Engineer: The target is an archaeal Trm112p-like protein: MNKKMMNILACPIDKHFPLEIFESKMKDDVVVEGALYCTDCSRFYPIIEEIPIMLPDELRDKKQDIDFLNNNQEKLPEKIIKQASPWHL

The starting binder is a 125-residue nanobody: QVQLVESGGGSVQAGGSLRLSCAASGYTSNILLYGWFRQAPGKEREGVAALDVYGGSTYYADSVKGRFTVSLDNAKNTVYLQMNSLKPEDTALYYCAASRYAFVDELPPEGYLYWGQGTQVTVSA

Predicted structure:
């Protein structure tokens, strides 16, 4: 994900802006893996292979998201790993 | 992959109406927004209308508010643009686009990932 996208992205649930971004893996200016976070609804949105996955809860894949959190738990903050919506570790 | 195919363009006199269609195919389940854009000769592409797939909210450029209506038929994966009270300045190539993201402003073209080839709308005085 190009970080310039942070200037236009809003939370798909409550339209909160701006979102917070946390990087797990970078390639130059591109976030390869990381998370977006909405401070209003406490939802996280994974960034996988440069793509932010910003879906409503009913379209999220819980197993995939839990696997993502496990794989990133040492690089992402506890408010995402242990406390975020729609689910956490 | 998402494919978008526009249809319904044509020629009409000022004050007339047209209905554009955009058939979406492929993996459409994660699309959050459909948008309509237009580009007149010698001008930059501009956002016209957008529709939030799951919330049902619609968004319009000021130049088309009250005249244009965007809608979605989920069963057919088809987005429509009803254009009423057409003016010569509405003459343009009209594009359908799709996004996986929500935006602060729903009409920025840089947020849209998938684009159709366009359909021409010509409004004569």

What is the site like?

Analyst: The target presents Met5, Ile8, Glu58 and Leu59 on helices. Its loops supply Leu9 through Lys15, Phe17, Ile51, Pro52 and Met54 through Pro56. The site is largely hydrophobic, with a few charges. All structures and outcomes here are computed, not measured, with each effect drawn from comparing predicted interfaces. Numbering runs sequentially along each chain, not by an antibody scheme.

Engineer: Trial 1 is F103A, in CDR3. What's its predicted effect on binding?

Analyst: Negative. Neither version has a reliable pose, so no contacts explain it. Losing a large hydrophobic side chain may be the cost. The starting sequence remains the working design.

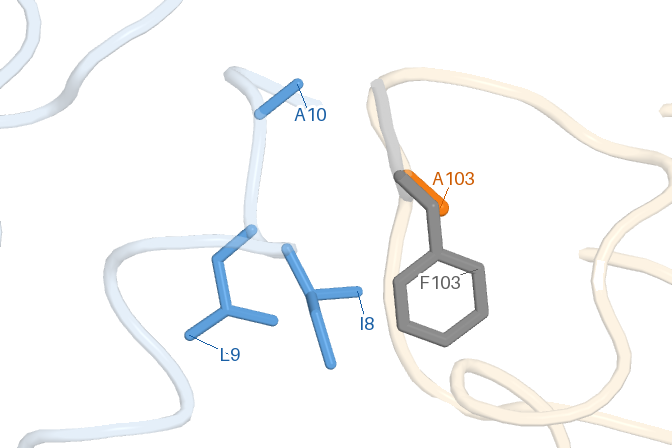
F103A near target Ile8, Leu9 and Ala10, with the old side chain gray, the new one orange and target residues blue. Dashes in these pictures mark polar contacts in a single prediction; the text goes by what most predictions agree on, which may be fewer bonds.

Engineer: In trial 2, would G111S in CDR3 tighten or loosen the modelled grip?

Analyst: Neither, likely. The binder's placement is uncertain with or without the small polar side chain, and glycine stays.

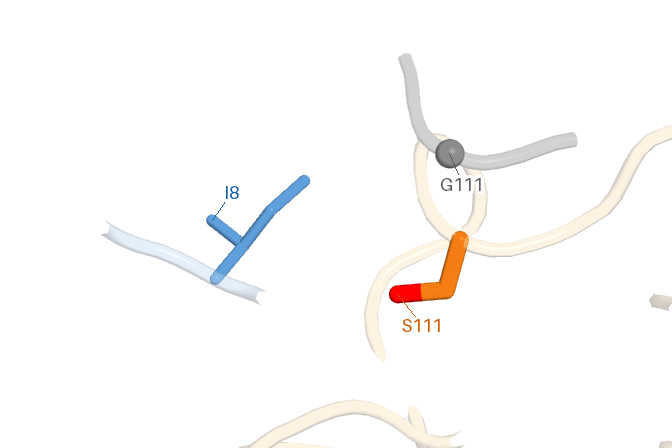
G111S with target Ile8.

Engineer: Trial 3 introduces S29I in CDR1. What happens to binding?

Analyst: Predicted binding stays put. The added hydrophobic bulk doesn't settle the pose, and the mutation is dropped.

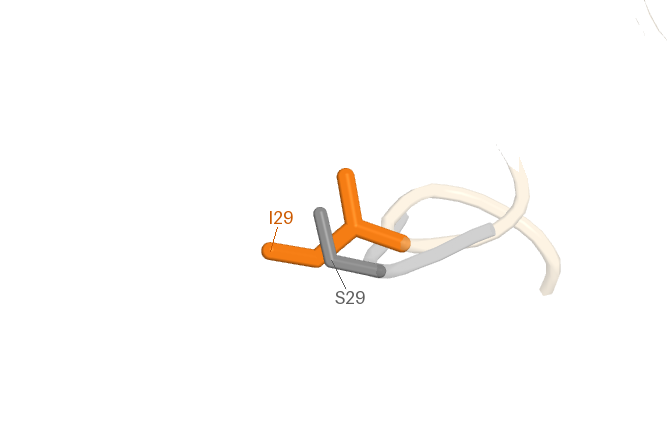
S29I, with no target residue near enough to draw.

Engineer: Trial 4 differs from the working design only by Y101K, in CDR3. How would its affinity compare?

Analyst: Lower, by prediction. A charge might suit this greasy site less than an aromatic ring, but without a dependable pose that is a guess. Tyrosine stays.

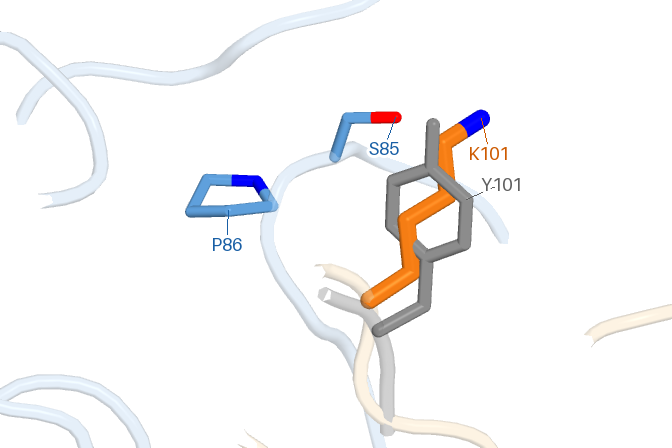
Y101K, with the old binder laid onto the new pose, beside target Ser85 and Pro86.

Engineer: Is Y101I, in trial 5, expected to enhance or reduce affinity?

Analyst: Expected to reduce it, so it is dropped. There are still no trustworthy contacts, though the result suggests that hydrophobicity alone isn't enough at this position.

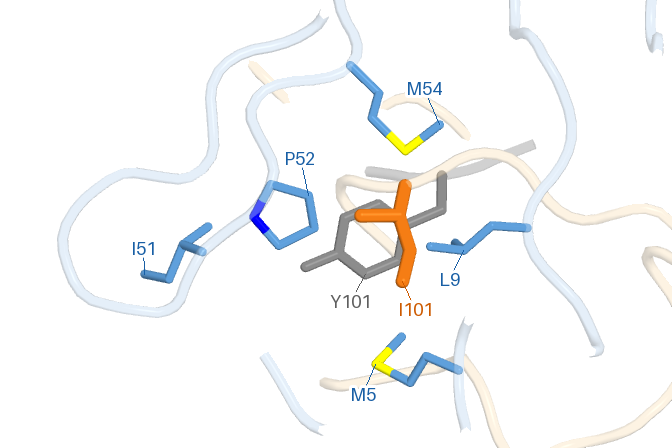
Y101I with target Met5, Leu9, Ile51, Pro52 and Met54.

Engineer: Trial 6 is V104F, in CDR3. Is it likely to strengthen binding?

Analyst: Yes, and the predicted gain is large. A well-defined pose now appears, in which binder Phe104 rests against target Ile8 and Phe17 and makes a backbone-to-backbone hydrogen bond with that Ile8. The larger hydrophobic surface may help seat the loop in this sequence, although the hydrogen bond itself needs no ring. V104F enters the working design.

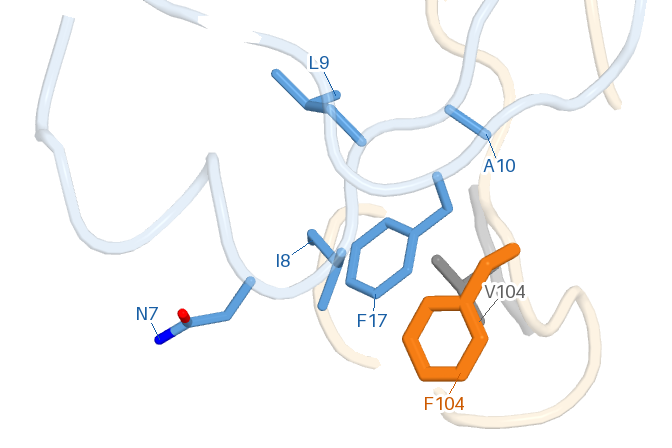
V104F with target Asn7, Ile8, Leu9, Ala10 and Phe17.

Engineer: Trial 7 is A102W. What does the alanine touch?

Analyst: Binder Ala102, in CDR3, lies against target Pro12, and its backbone hydrogen-bonds to that of target Ala10.

Engineer: And the predicted effect on binding?

Analyst: Strongly negative. The binder no longer has a credible placement. Where two backbones run this close, there is probably no room for tryptophan. Alanine stays.

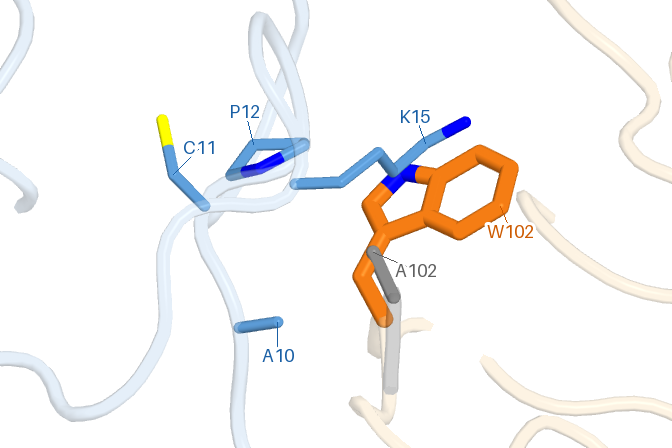
A102W with target Ala10, Cys11, Pro12 and Lys15.

Engineer: Trial 8 is Y101Q. Where does the tyrosine sit now?

Analyst: Against target Met5, Leu9, Pro52 and Met54.

Engineer: Would glutamine tighten or loosen the grip?

Analyst: Neither, the prediction says. Glutamine keeps all those partners except Met5 and hydrogen-bonds to the backbone of target Pro52, while binder Leu32 loses contact with target Pro56. The new bond may offset the lost packing, though lysine and isoleucine fared worse in an earlier background. The working design keeps tyrosine.

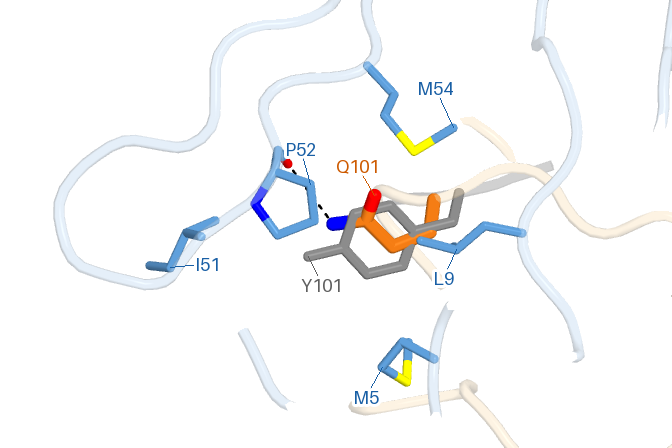
Y101Q with target Met5, Leu9, Ile51, Pro52 and Met54.

Engineer: Trial 9 introduces G55R in CDR2. What does the glycine touch, and what happens to binding?

Analyst: It has no consistent contact with the target. With arginine, predicted binding increases greatly. Binder Arg55 and Tyr59 both come to lie against target Lys15. Binder Tyr54 trades target Leu59 for Ile13, and binder Phe104 loses its packing against target Ile8. Arginine and lysine are both positive, so the benefit probably comes from packing along their long side chains and from the adjustments nearby. G55R is carried forward.

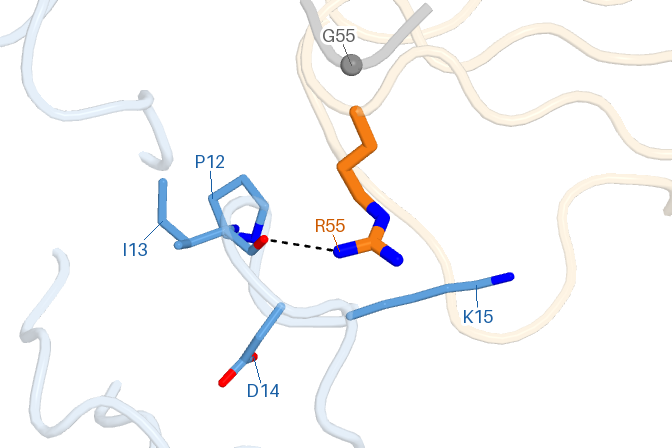
G55R with target Pro12, Ile13, Asp14 and Lys15.

Engineer: For trial 10, imagine the working design with only N30G changed. How would its affinity compare?

Analyst: Binder Asn30, in CDR1, rests on target Leu55. Without it, predicted affinity is roughly unchanged. Glycine only grazes target Leu55 and Leu59, so the original contact seems to contribute little. The mutation is not kept.

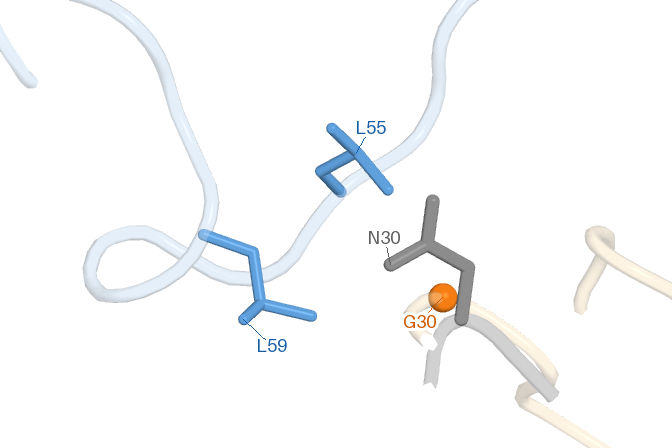
N30G with target Leu55 and Leu59.

Engineer: Is Y54R, in trial 11, expected to enhance or reduce affinity?

Analyst: Binder Tyr54, in CDR2, touches target Ile13 and Pro56, and the swap is expected to reduce affinity. Arginine keeps target Pro56 and forms a salt bridge with target Glu58, but loses Ile13. An ion pair must compete with water, and this one apparently can't replace a ring against nonpolar residues. Tyrosine stays.

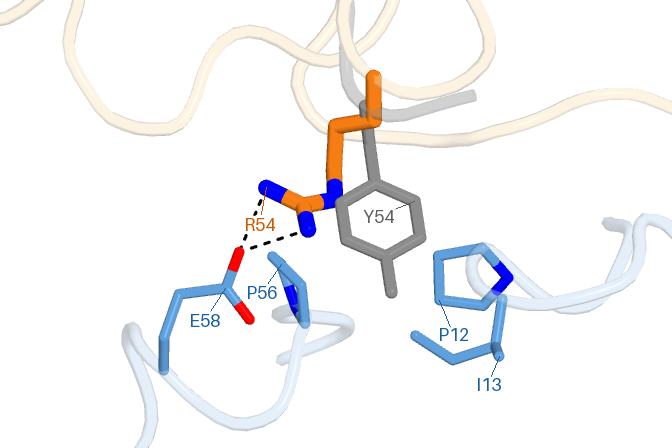
Y54R with target Pro12, Ile13, Pro56 and Glu58.

Engineer: Trial 12 is L32S, in CDR1. Is it likely to strengthen binding?

Analyst: The leucine leans on target Pro56, and replacing it is predicted to be neutral. Serine makes no lasting contact. Binder Asn30 also leaves target Leu55, and binder Tyr54 shifts from target Ile13 to Leu59. This part of the interface seems able to rearrange at little cost. Leucine is retained.

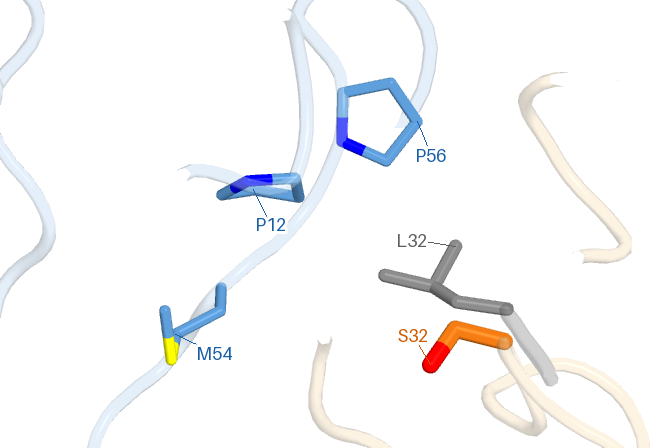
L32S with target Pro12, Met54 and Pro56.

Engineer: Trial 13 is Y54F, at the tyrosine touching target Ile13 and Pro56. Its predicted effect?

Analyst: Neutral. Phenylalanine lies against target Pro56 and Leu59. Taken with the arginine result, this suggests that the ring matters more than the hydroxyl or the particular contact with target Ile13. The working design is unchanged.

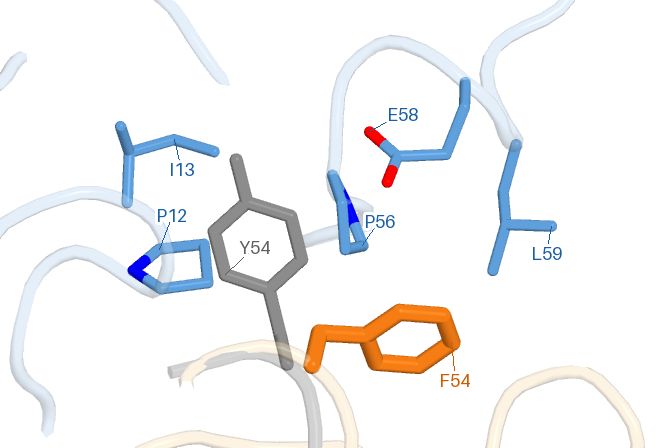
Y54F with target Pro12, Ile13, Pro56, Glu58 and Leu59.

Engineer: Trial 14, R55W, replaces the arginine alongside target Lys15. Would it tighten or loosen the modelled grip?

Analyst: Loosen it. Tryptophan presses against target Ile13 and hydrogen-bonds to its backbone, but neither it nor binder Tyr59 now packs against target Lys15. The new contacts apparently don't make up for the arrangement that arginine supports, so arginine stays.

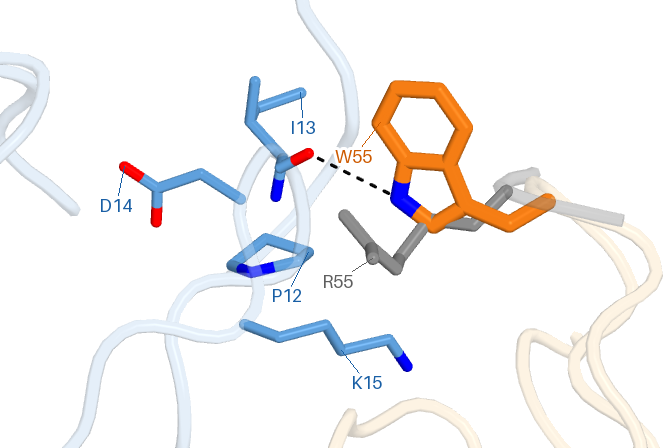
R55W with target Pro12, Ile13, Asp14 and Lys15.

Engineer: Trial 15 introduces F103L. What happens to binding?

Analyst: Binder Phe103 contacts target Ile8 and Leu9, and with leucine there, predicted binding increases. Leucine touches only target Ile8, and binder Tyr59 loses both its hydrogen bond and its packing with target Lys15, so the contacts don't explain the gain. Leucine may fit more easily while keeping hydrophobic bulk that alanine lacks, though F103A comes from a different background. F103L joins the working design.

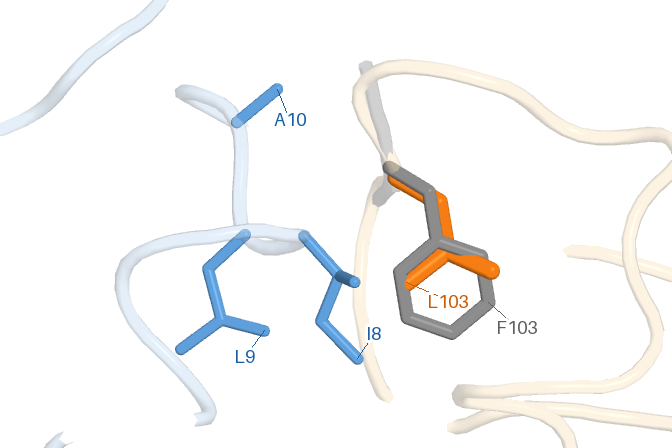
F103L with target Ile8, Leu9 and Ala10.

Engineer: Trial 16 applies N30G to this updated design. How would affinity compare?

Analyst: The asparagine still rests on target Leu55, and the mutant has comparable predicted affinity. Glycine just brushes target Leu55 and Leu59, and binder Tyr101 loses contact with target Met54. The asparagine again looks dispensable, but with nothing gained it stays.

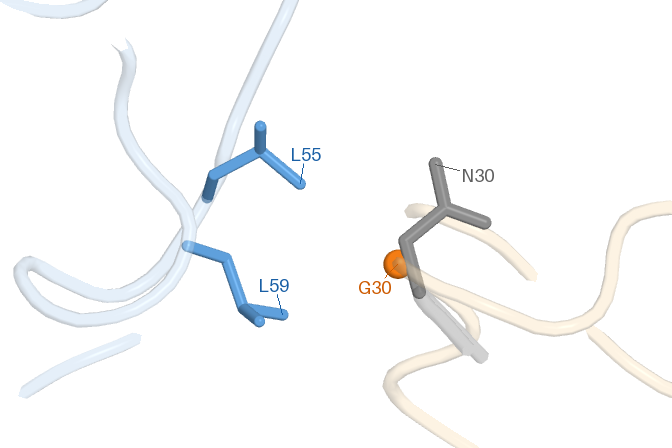
N30G beside target Leu55 and Leu59.

Engineer: Is E110F, in trial 17, expected to enhance or reduce affinity?

Analyst: Binder Glu110, in CDR3, sits against target Ile8. The mutation is expected to reduce affinity. Phenylalanine touches the same residue, so the contacts offer no explanation. A bulky ring might disturb the loop's shape, or the charge might be useful. Glutamate is kept.

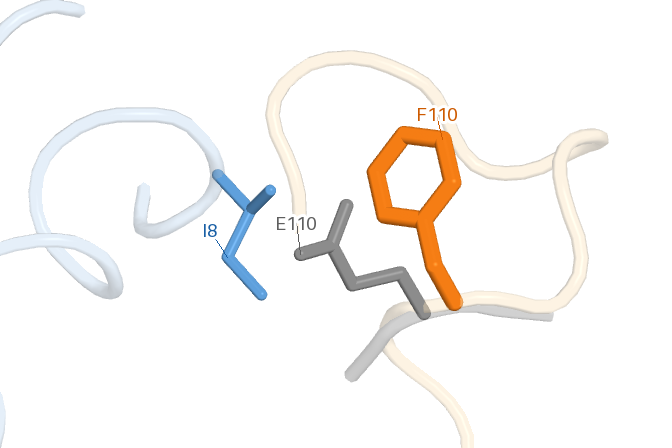
E110F with target Ile8.

Engineer: Trial 18 is F104V, restoring the starting residue. Is it likely to strengthen binding?

Analyst: Binder Phe104 currently touches target Phe17 and has its backbone bond to target Ile8. The reversal is predicted to be neutral. Valine keeps both interactions and adds packing against target Ile8, while binder Tyr54 loses target Ile13. So the earlier benefit of phenylalanine depends on context. With G55R and F103L present, the pose may no longer need the ring, though neither mutation can be singled out. Phenylalanine stays.

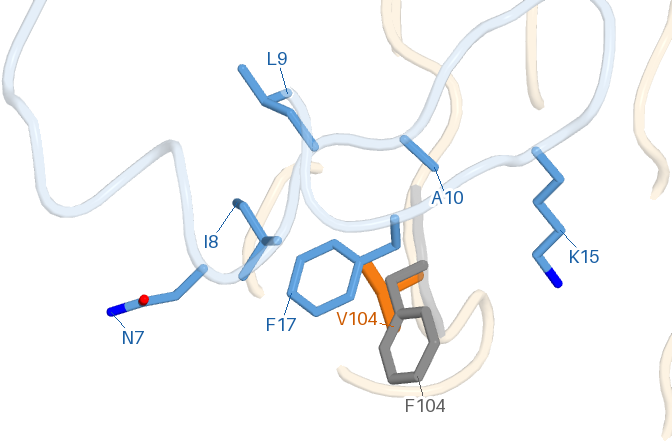
F104V with target Asn7, Ile8, Leu9, Ala10, Lys15 and Phe17.

Engineer: Which design is best overall?

Analyst: The one carrying G55R, F103L and V104F. It has a confidently modelled interface and is predicted to bind far better than the start: QVQLVESGGGSVQAGGSLRLSCAASGYTSNILLYGWFRQAPGKEREGVAALDVYRGSTYYADSVKGRFTVSLDNAKNTVYLQMNSLKPEDTALYYCAASRYALFDELPPEGYLYWGQGTQVTVSA

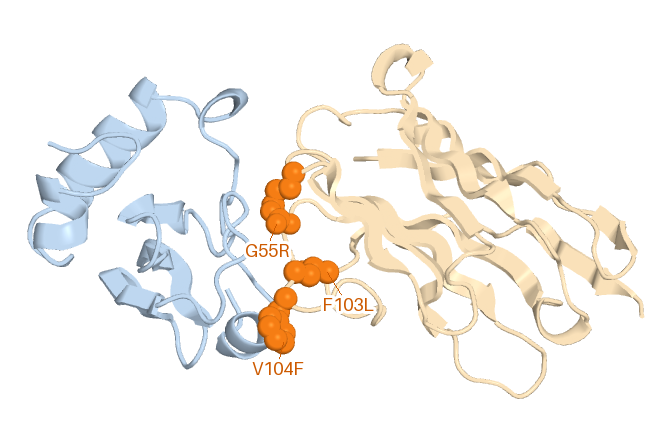
The whole final complex, with the target pale blue, the binder pale orange and side chains that differ from the start as orange spheres.

Engineer: What does this target want from a binder?

Analyst: The predictions favor a CDR3 that pairs backbone to backbone with the target, binder position 102 with target Ala10 and binder position 104 with target Ile8. Along that loop, they favor tyrosine or glutamine at 101, against target Leu9, Pro52 and Met54, then a small alanine at 102 and a medium hydrophobic leucine at 103. Position 104 puts a hydrophobic side chain against target Phe17. Phenylalanine is much preferred there in the starting sequence, while valine does about as well in the final one.

In CDR2, they favor an aromatic ring at 54 against target Pro56, and arginine at 55 alongside target Lys15. Binder Glu106 forms a salt bridge with that lysine, though no trial tests its worth. The CDR1 contacts at 30 and 32 each appear to matter little.

Engineer: And what should a binder avoid?

Analyst: Above all, the predictions disfavor the bulk of tryptophan at 102. They also count against arginine at 54, tryptophan at 55 and phenylalanine at 110, and, in the starting background, lysine or isoleucine at 101 and alanine at 103. Even on this largely hydrophobic site, they favor a side chain that fits its position over one that is simply bigger or greasier.